Side-chain recognition between a minibinder and an archaeal coiled-coil protein

The target is a CdvA-like coiled-coil domain-containing protein from a Candidatus Jordarchaeia archaeon, and the sequence used may represent a single domain of it. The binder is a helical miniprotein of 84 residues.

Target sequence: MRSESLIKDMNRIILEFNDTRQKYDSEVARLSEALSSIITSSTNGEKLKNGEKALDCIFDTDEHLFNFERVLTDLISLEMVRNRVQTMTSKFISIVRSQRDLLGELQKNIKNYLKVSDNSDLADIAEKDLKKSSELFNRKVLETKKESENLSSLLRERYEKIRSGQSQYI

Starting binder sequence: PTLAEMLEGATPEEKEMAKALEAELAELKKKLAELKEELKTASRSDRPFVKQAIEYTSWRIKVVIRGLIVLAIRAQEAKAARAQ

Co-folded model of the target and the binder:
């Protein structure tokens, strides 16, 4: 009886988590494309347009990272959560927070790159900084995708055990 | 009773957890104040980012306060169980 409410809450959280994973995956792909377009722009007008697109993608990506934290905070607020789920969820939240810091650095580097585009020495330095922060962010994206799949698999395992009556705990 | 009063009887481990949450709360409140000041002079293009950071930081504060409340309640329940 108590398990029916738990099943509903788990199902809602799993659906929201996987929905957020899909939106995140789509948006980081858009961001990667926008970043490449900034670097390959031939005019200052193109750089500005592509830079604003990249900043919009950063905003949207950050919103999905925020949603990851909200959904997972809801998960660990459930009374029946045990150590495996708690540990993996806390680890993933830490990864999400680190990624938001990298997005902030990426935003700053995009703005600086657009600001100094007319000075060849400053533009070279700003381009290197932008490429470095983009690479660090992309590595964190790969880590996020891997760990989100690990967590999704764990939650599905726990959901099936609860639904089948084999466990009362997440 | 206040959160501070409920935590007075907590175990050393519970007190360390509360201290960590209180430190995080203080940092978040400082950050929120800084973001609110930043918003006053933010450009039109920066305002959405600053507003999103305010929303996130406000949400984090609520979560940390809830964590302190839960910790205090659990500490009181554990104390009562030991006292019989």
């Amino acid at each position: 009886m108590r398990s029916e409410s738990l099943i509903k809450d788990m199902n809602r959280i799993i659906l929201e988590f996987n929905d957020t994973r899909q939106k995140y995956d789509s948006e980081v792909a858009r961001l990667s494309e926008a970043l490449s377009s900034i670097i390959t722009s031939s005019t200052n007008g193109e750089k500005l347009k592509n830079g604003e697109k990249a900043l919009d993608c950063i905003f949207d990506t950050d919103e999905h990272l925020f949603n990851f934290e909200r959904v997972l905070t809801d998960l660990i607020s459930l009374e029946m959560v045990r150590n495996r789920v708690q540990t993996m969820t806390s680890k993933f939240i830490s990864i999400v927070r680190s990624q938001r810091d990298l997005l902030g650095e990426l935003q700053k580097n995009i703005k600086n790159y657009l600001k100094v585009s007319d000075n060849s020495d400053l533009a070279d330095i700003a381009e290197k900084d932008l490429k470095k922060s983009s690479e660090l962010f992309n590595r964190k994206v790969l880590e996020t995708k891997k760990e989100s799949e690990n967590l999704s698999s764990l939650l599905r395992e726990r959901y099936e055990k609860i639904r089948s009556g084999q466990s009362q705990y997440i | 009773p206040t959160l501070a009063e409920m935590l007075e009887g907590a175990t050393p481990e519970e007190k360390e957890m509360a201290k960590a949450l209180e430190a995080e709360l203080a940092e978040l409140k400082k950050k929120l104040a800084e973001l609110k000041e930043e918003l006053k002079t933010a450009s039109r293009s920066d305002r959405p980012f600053v507003k999103q950071a305010i929303e996130y930081t406000s949400w984090r504060i609520k979560v940390v306060i809830r964590g302190l409340i839960v910790l205090a309640i659990r500490a009181q329940e554990a104390k009562a169980a030991r006292a019989q």

The site on the target is almost entirely helical. It presents the nonpolar side chains of Leu55, Phe59 and Phe66 among acidic residues such as Asp62, Glu63 and Glu69, with Arg97, Arg100, Gln107 and Lys111 alongside. The binder addresses this surface through its third helix.

Every structure described here, and every gain, loss or tie in binding, is a computational estimate and not a measurement. Each round makes one substitution in the template, the best design up to that point, which is initially the starting binder.

The first round changes binder aspartate 46 to asparagine. Predicted binding by the variant trails that of the template by a wide margin. Asp46, on the third helix, forms a salt bridge with target Lys111, whereas the variant cannot be placed on the target with confidence. Asparagine has nearly the same size and shape but no charge, which suggests that the ion pair is what matters here. Aspartate is retained.

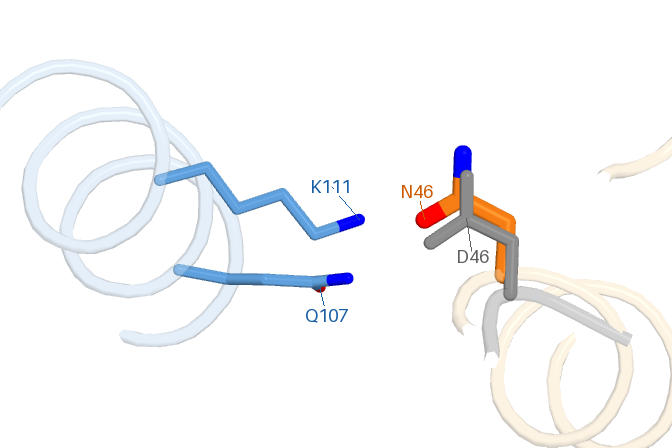
Aspartate 46 to asparagine near target Gln107 and Lys111, with the variant laid onto the template's pose, the old side chain in gray, the new one in orange and target residues in blue. Only one of the repeated predictions is pictured each time, with dashes for its possible hydrogen bonds; the text goes by what most predictions agree on, which may be fewer bonds.

Binder tyrosine 56 is next changed to aspartate. Against the target, this variant is predicted to perform far worse than the template. Tyr56, also on the third helix, rests against target Phe66, Glu69 and Arg100 and forms a hydrogen bond with Glu69. With aspartate, no reliable complex emerges. The short carboxylate removes the ring and would bring negative charge toward Glu69, and either change could be responsible.

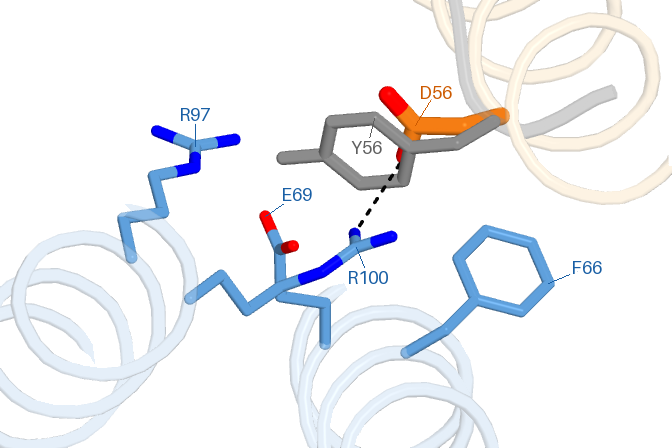
Binder tyrosine 56 to aspartate, with target Phe66, Glu69, Arg97 and Arg100.

The third round changes binder tyrosine 56 to phenylalanine. With this substitution in place, predicted binding falls sharply, and the binder's position on the target is again uncertain. Phenylalanine preserves the ring and omits only the hydroxyl. An aromatic surface therefore appears insufficient, and the hydrogen bond to target Glu69 is probably an important part of what tyrosine supplies.

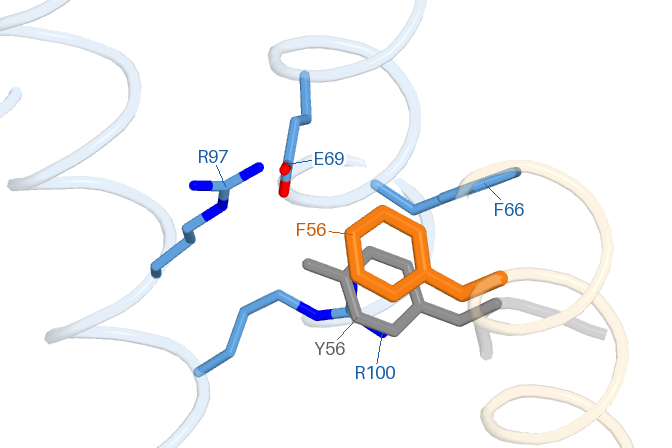
Binder tyrosine 56 to phenylalanine, with target Phe66, Glu69, Arg97 and Arg100.

Changing binder tyrosine 56 to lysine gives a variant whose computed binding lags far behind that of the template. The model finds no convincing arrangement of the two proteins. Lysine could in principle pair with target Glu69, but it lacks a flat face for Phe66 and would carry positive charge toward Arg100. Taken together, the three replacements suggest that the position needs a ring and a hydrogen-bonding group in the same side chain. Tyrosine stays.

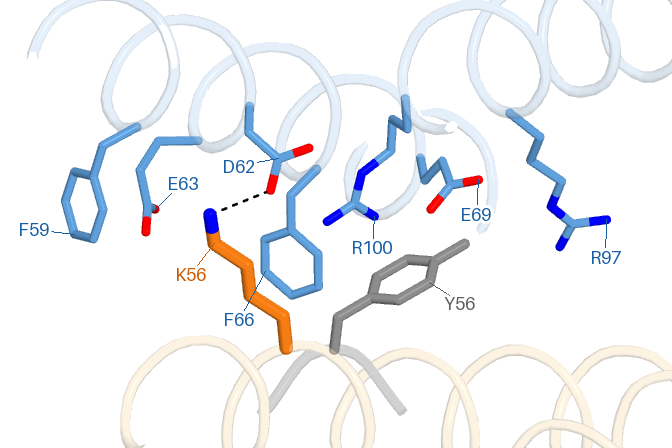
Binder tyrosine 56 to lysine, with target Phe59, Asp62, Glu63, Phe66, Glu69, Arg97 and Arg100.

The fifth round changes binder glutamate 27 to lysine, and the variant is predicted to perform better than the template. The position lies on the second helix, and neither side chain makes a persistent contact with the target, so the contacts do not explain the gain. Reversing the charge might favor the binder's own fold or its approach to an acid-rich site, but both ideas are conjecture. The Lys27 variant becomes the template.

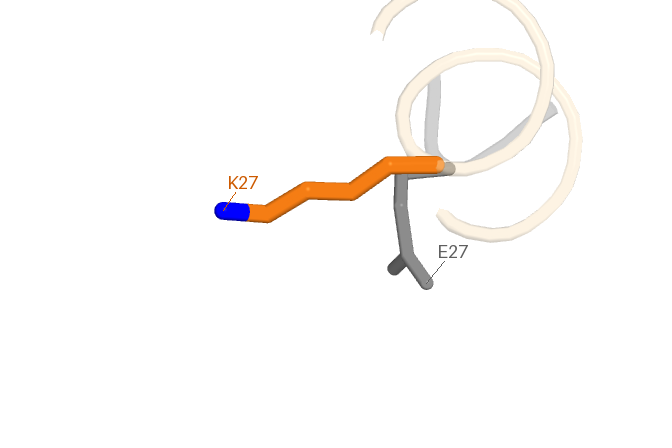
Binder glutamate 27 to lysine, with no target residue close enough to be drawn.

When binder glutamine 52 is changed to asparagine, predicted binding stays about level. In the current template, Gln52 extends from the third helix to lie against target Phe59 and Glu63, forming hydrogen bonds with the backbone of Phe59 and with Asp62. Asparagine keeps the packing on Phe59 but makes its hydrogen bond to Glu63 instead. The neighboring carboxylates seem to offer a shorter amide an alternative partner. With no clear gain, the template keeps glutamine.

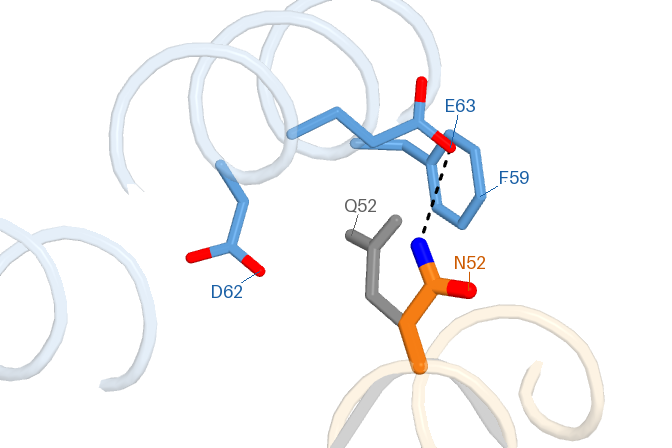
Binder glutamine 52 to asparagine, with target Phe59, Asp62 and Glu63.

The seventh round changes binder glutamine 52 to alanine. Modelled binding by this variant falls well short of that of the template, and no dependable binding geometry is found. A methyl group cannot form side-chain hydrogen bonds with the target's acidic residues and offers little surface to target Phe59. Since asparagine is tolerated, the position appears to need polarity, some bulk or both, more than one exact length. Alanine is not adopted.

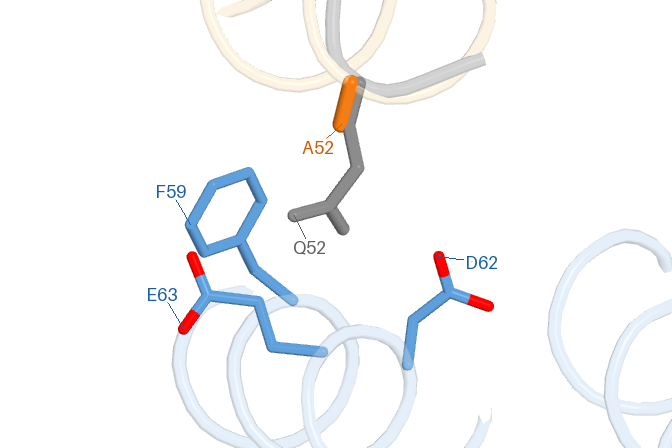
Binder glutamine 52 to alanine, with target Phe59, Asp62 and Glu63.

Binder proline 48 is then changed to arginine. Against the target, the variant is predicted to outperform the template. Pro48, early in the third helix, touches only target Phe59. Arginine maintains that contact and extends to target Asp56, where it both packs and forms a salt bridge. Binder Phe49 also regains a contact with target Leu55 that is present in the starting design. Arginine plausibly suits this spot because its methylene groups can lie along an aromatic ring while its charged tip reaches a carboxylate. The new template carries Lys27 and Arg48.

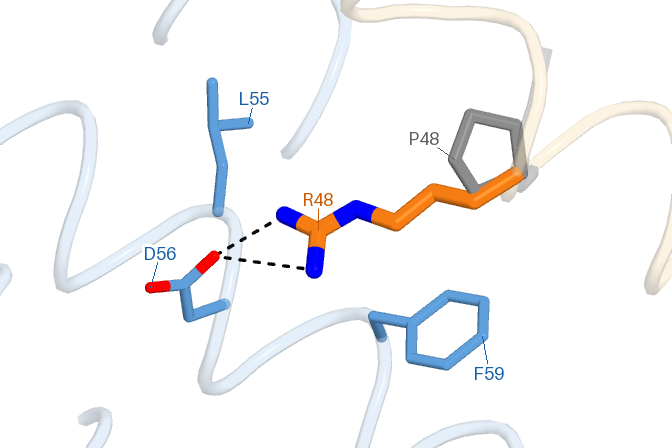
Binder proline 48 to arginine, with target Leu55, Asp56 and Phe59.

The ninth round changes binder methionine 17 to glutamine, and computed binding remains essentially where it was. This second-helix position has no lasting contact with the target before or after the substitution. A polar side chain of similar length is evidently tolerated away from the interface, but it brings no advantage, and methionine is kept.

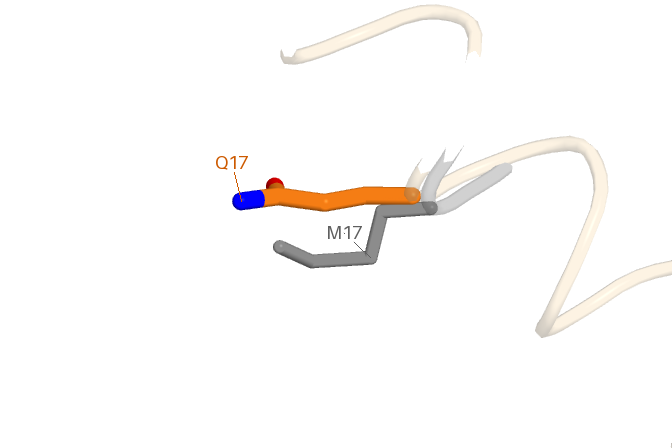
Binder methionine 17 to glutamine, with no target residue close enough to be drawn.

The change of binder glutamine 52 to asparagine returns, now in the template containing Arg48. Predicted binding by the variant resembles that of the template. Asparagine again packs against target Phe59 and gives up glutamine's hydrogen bond to that residue's backbone. This time it bonds to target Asp62 and loses the contact with Glu63. The two asparagine rounds suggest that either carboxylate can serve as the partner. Gln52 remains.

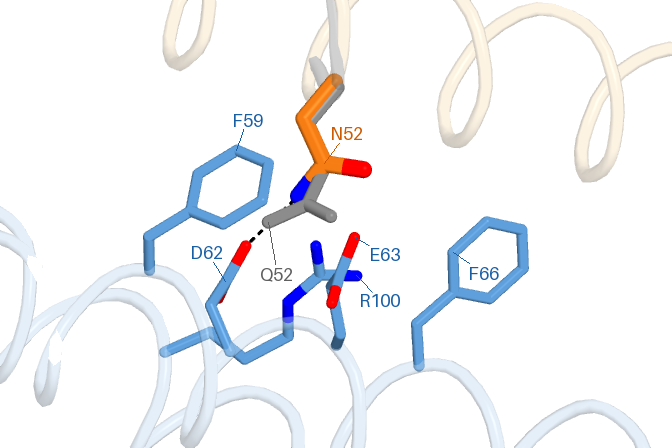
Binder glutamine 52 to asparagine, with target Phe59, Asp62, Glu63, Phe66 and Arg100.

In the eleventh round, binder valine 63 is changed to asparagine, and the variant performs on par with the template in the prediction. Val63, farther along the third helix, sits against target Thr73, while asparagine only grazes it. Loosening this contact has little apparent cost, so it probably contributes little to the association. The template retains valine.

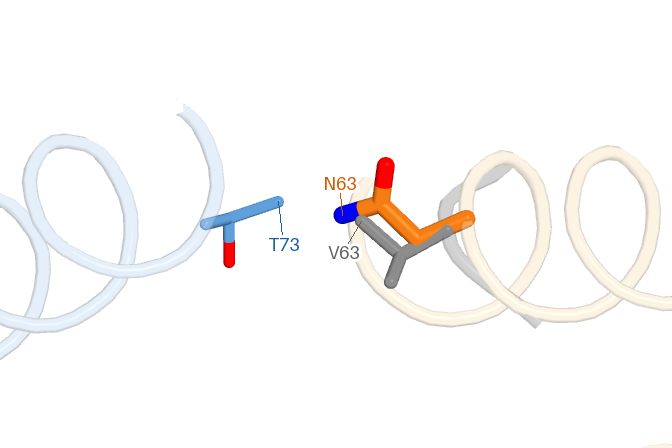
Binder valine 63 to asparagine, with target Thr73.

With binder arginine 74 changed to methionine, expected binding holds steady. Arg74 lies toward the end of the third helix and just brushes target Glu79, a loop residue. Methionine has no consistent contact with the target. Although arginine and glutamate are complementary in charge, so slight an encounter seems to add little, in contrast to the salt bridge made by binder Asp46. The substitution is not carried forward.

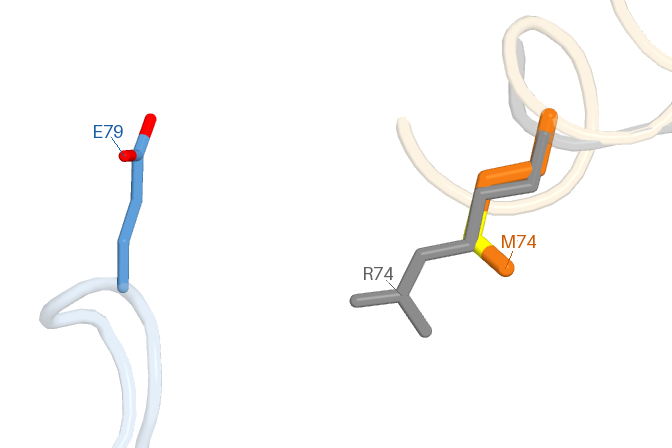
Binder arginine 74 to methionine, with target Glu79.

The thirteenth round changes binder phenylalanine 49 to leucine. Predicted binding by the variant trails that of the template. From the third helix, Phe49 spans target Leu55, Phe59 and Gln107. Leucine still meets Phe59 and Gln107 but no longer reaches Leu55, and elsewhere binder Arg60 loses its packing against target Arg97. The smaller side chain is still nonpolar but probably fills this patch less completely than the ring does. Phenylalanine is kept.

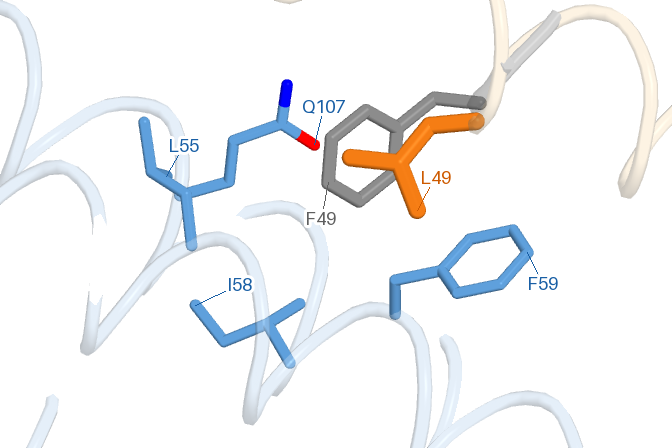
Binder phenylalanine 49 to leucine, with target Leu55, Ile58, Phe59 and Gln107.

Binder glutamate 55 is changed to methionine, and the variant is predicted to perform about as well as the template. Glu55, on the third helix, lies against target Phe66, whereas methionine makes only glancing contact with that ring. A more hydrophobic side chain does not necessarily pack better beside an aromatic residue, and the charge of glutamate appears dispensable here. The template is unchanged.

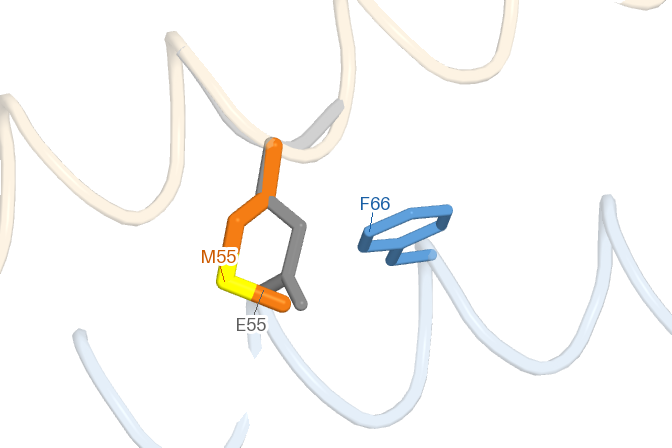
Binder glutamate 55 to methionine, with target Phe66.

The fifteenth round changes binder phenylalanine 49 to lysine. With lysine in place, predicted binding drops steeply. The packing of the ring on target Leu55, Phe59 and Gln107 gives way to a model with no well-defined docking position. A flexible, charged side chain is likely a poor match for this largely nonpolar patch. The order of phenylalanine, then leucine, then lysine is consistent with a need for both hydrophobicity and breadth, and Phe49 stays.

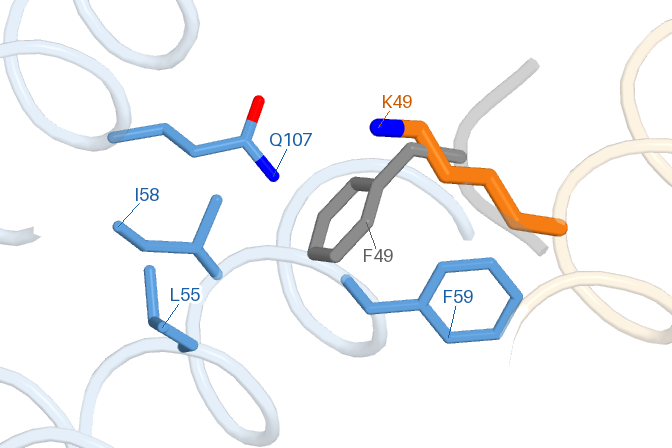
Binder phenylalanine 49 to lysine, with target Leu55, Ile58, Phe59 and Gln107.

The best design overall is the template from the eighth round, which combines glutamate 27 to lysine with proline 48 to arginine. Its predicted binding is far better than that of the starting binder, and its interface is modelled with confidence.

Final binder sequence: PTLAEMLEGATPEEKEMAKALEAELAKLKKKLAELKEELKTASRSDRRFVKQAIEYTSWRIKVVIRGLIVLAIRAQEAKAARAQ

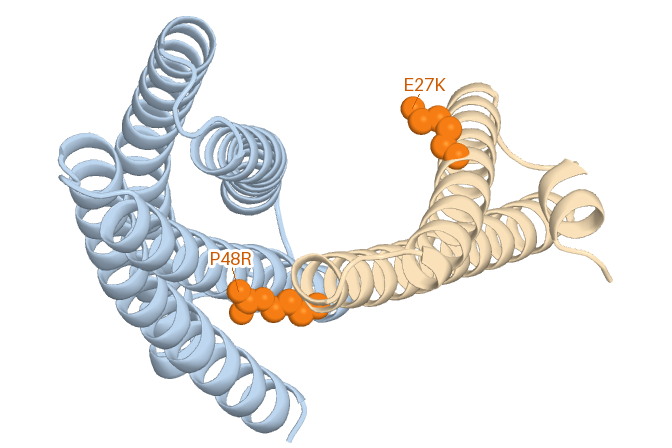
The whole final complex, with the target in pale blue, the binder in pale orange and the side chains that differ from the start as orange spheres.

For this target, the predictions favor a helix that pairs aromatic packing with well-placed polar groups. They favor a negative charge at binder position 46 facing target Lys111, and an arginine at 48 that lies on target Phe59 and pairs with target Asp56. Position 49 does best with a broad nonpolar ring over target Leu55, Phe59 and Gln107. Position 52 accepts either amide side chain beside target Phe59, Asp62 and Glu63, and position 56 calls for tyrosine, with its ring on target Phe66 and its hydroxyl at Glu69. Binder Trp59 covers target Phe66, Glu69, Arg70 and Thr73, and binder Arg60 lies near the like-charged target Arg97, but neither is varied, so their contributions are untested.

Away from the interface, the predictions prefer lysine to glutamate at binder position 27, for reasons the contacts do not reveal, and they are indifferent to the substitutions tried at 17, 55, 63 and 74. The changes they disfavor are neutralizing Asp46, making Phe49 smaller or charged, trimming Gln52 to alanine, and replacing Tyr56, even with a residue as similar as phenylalanine.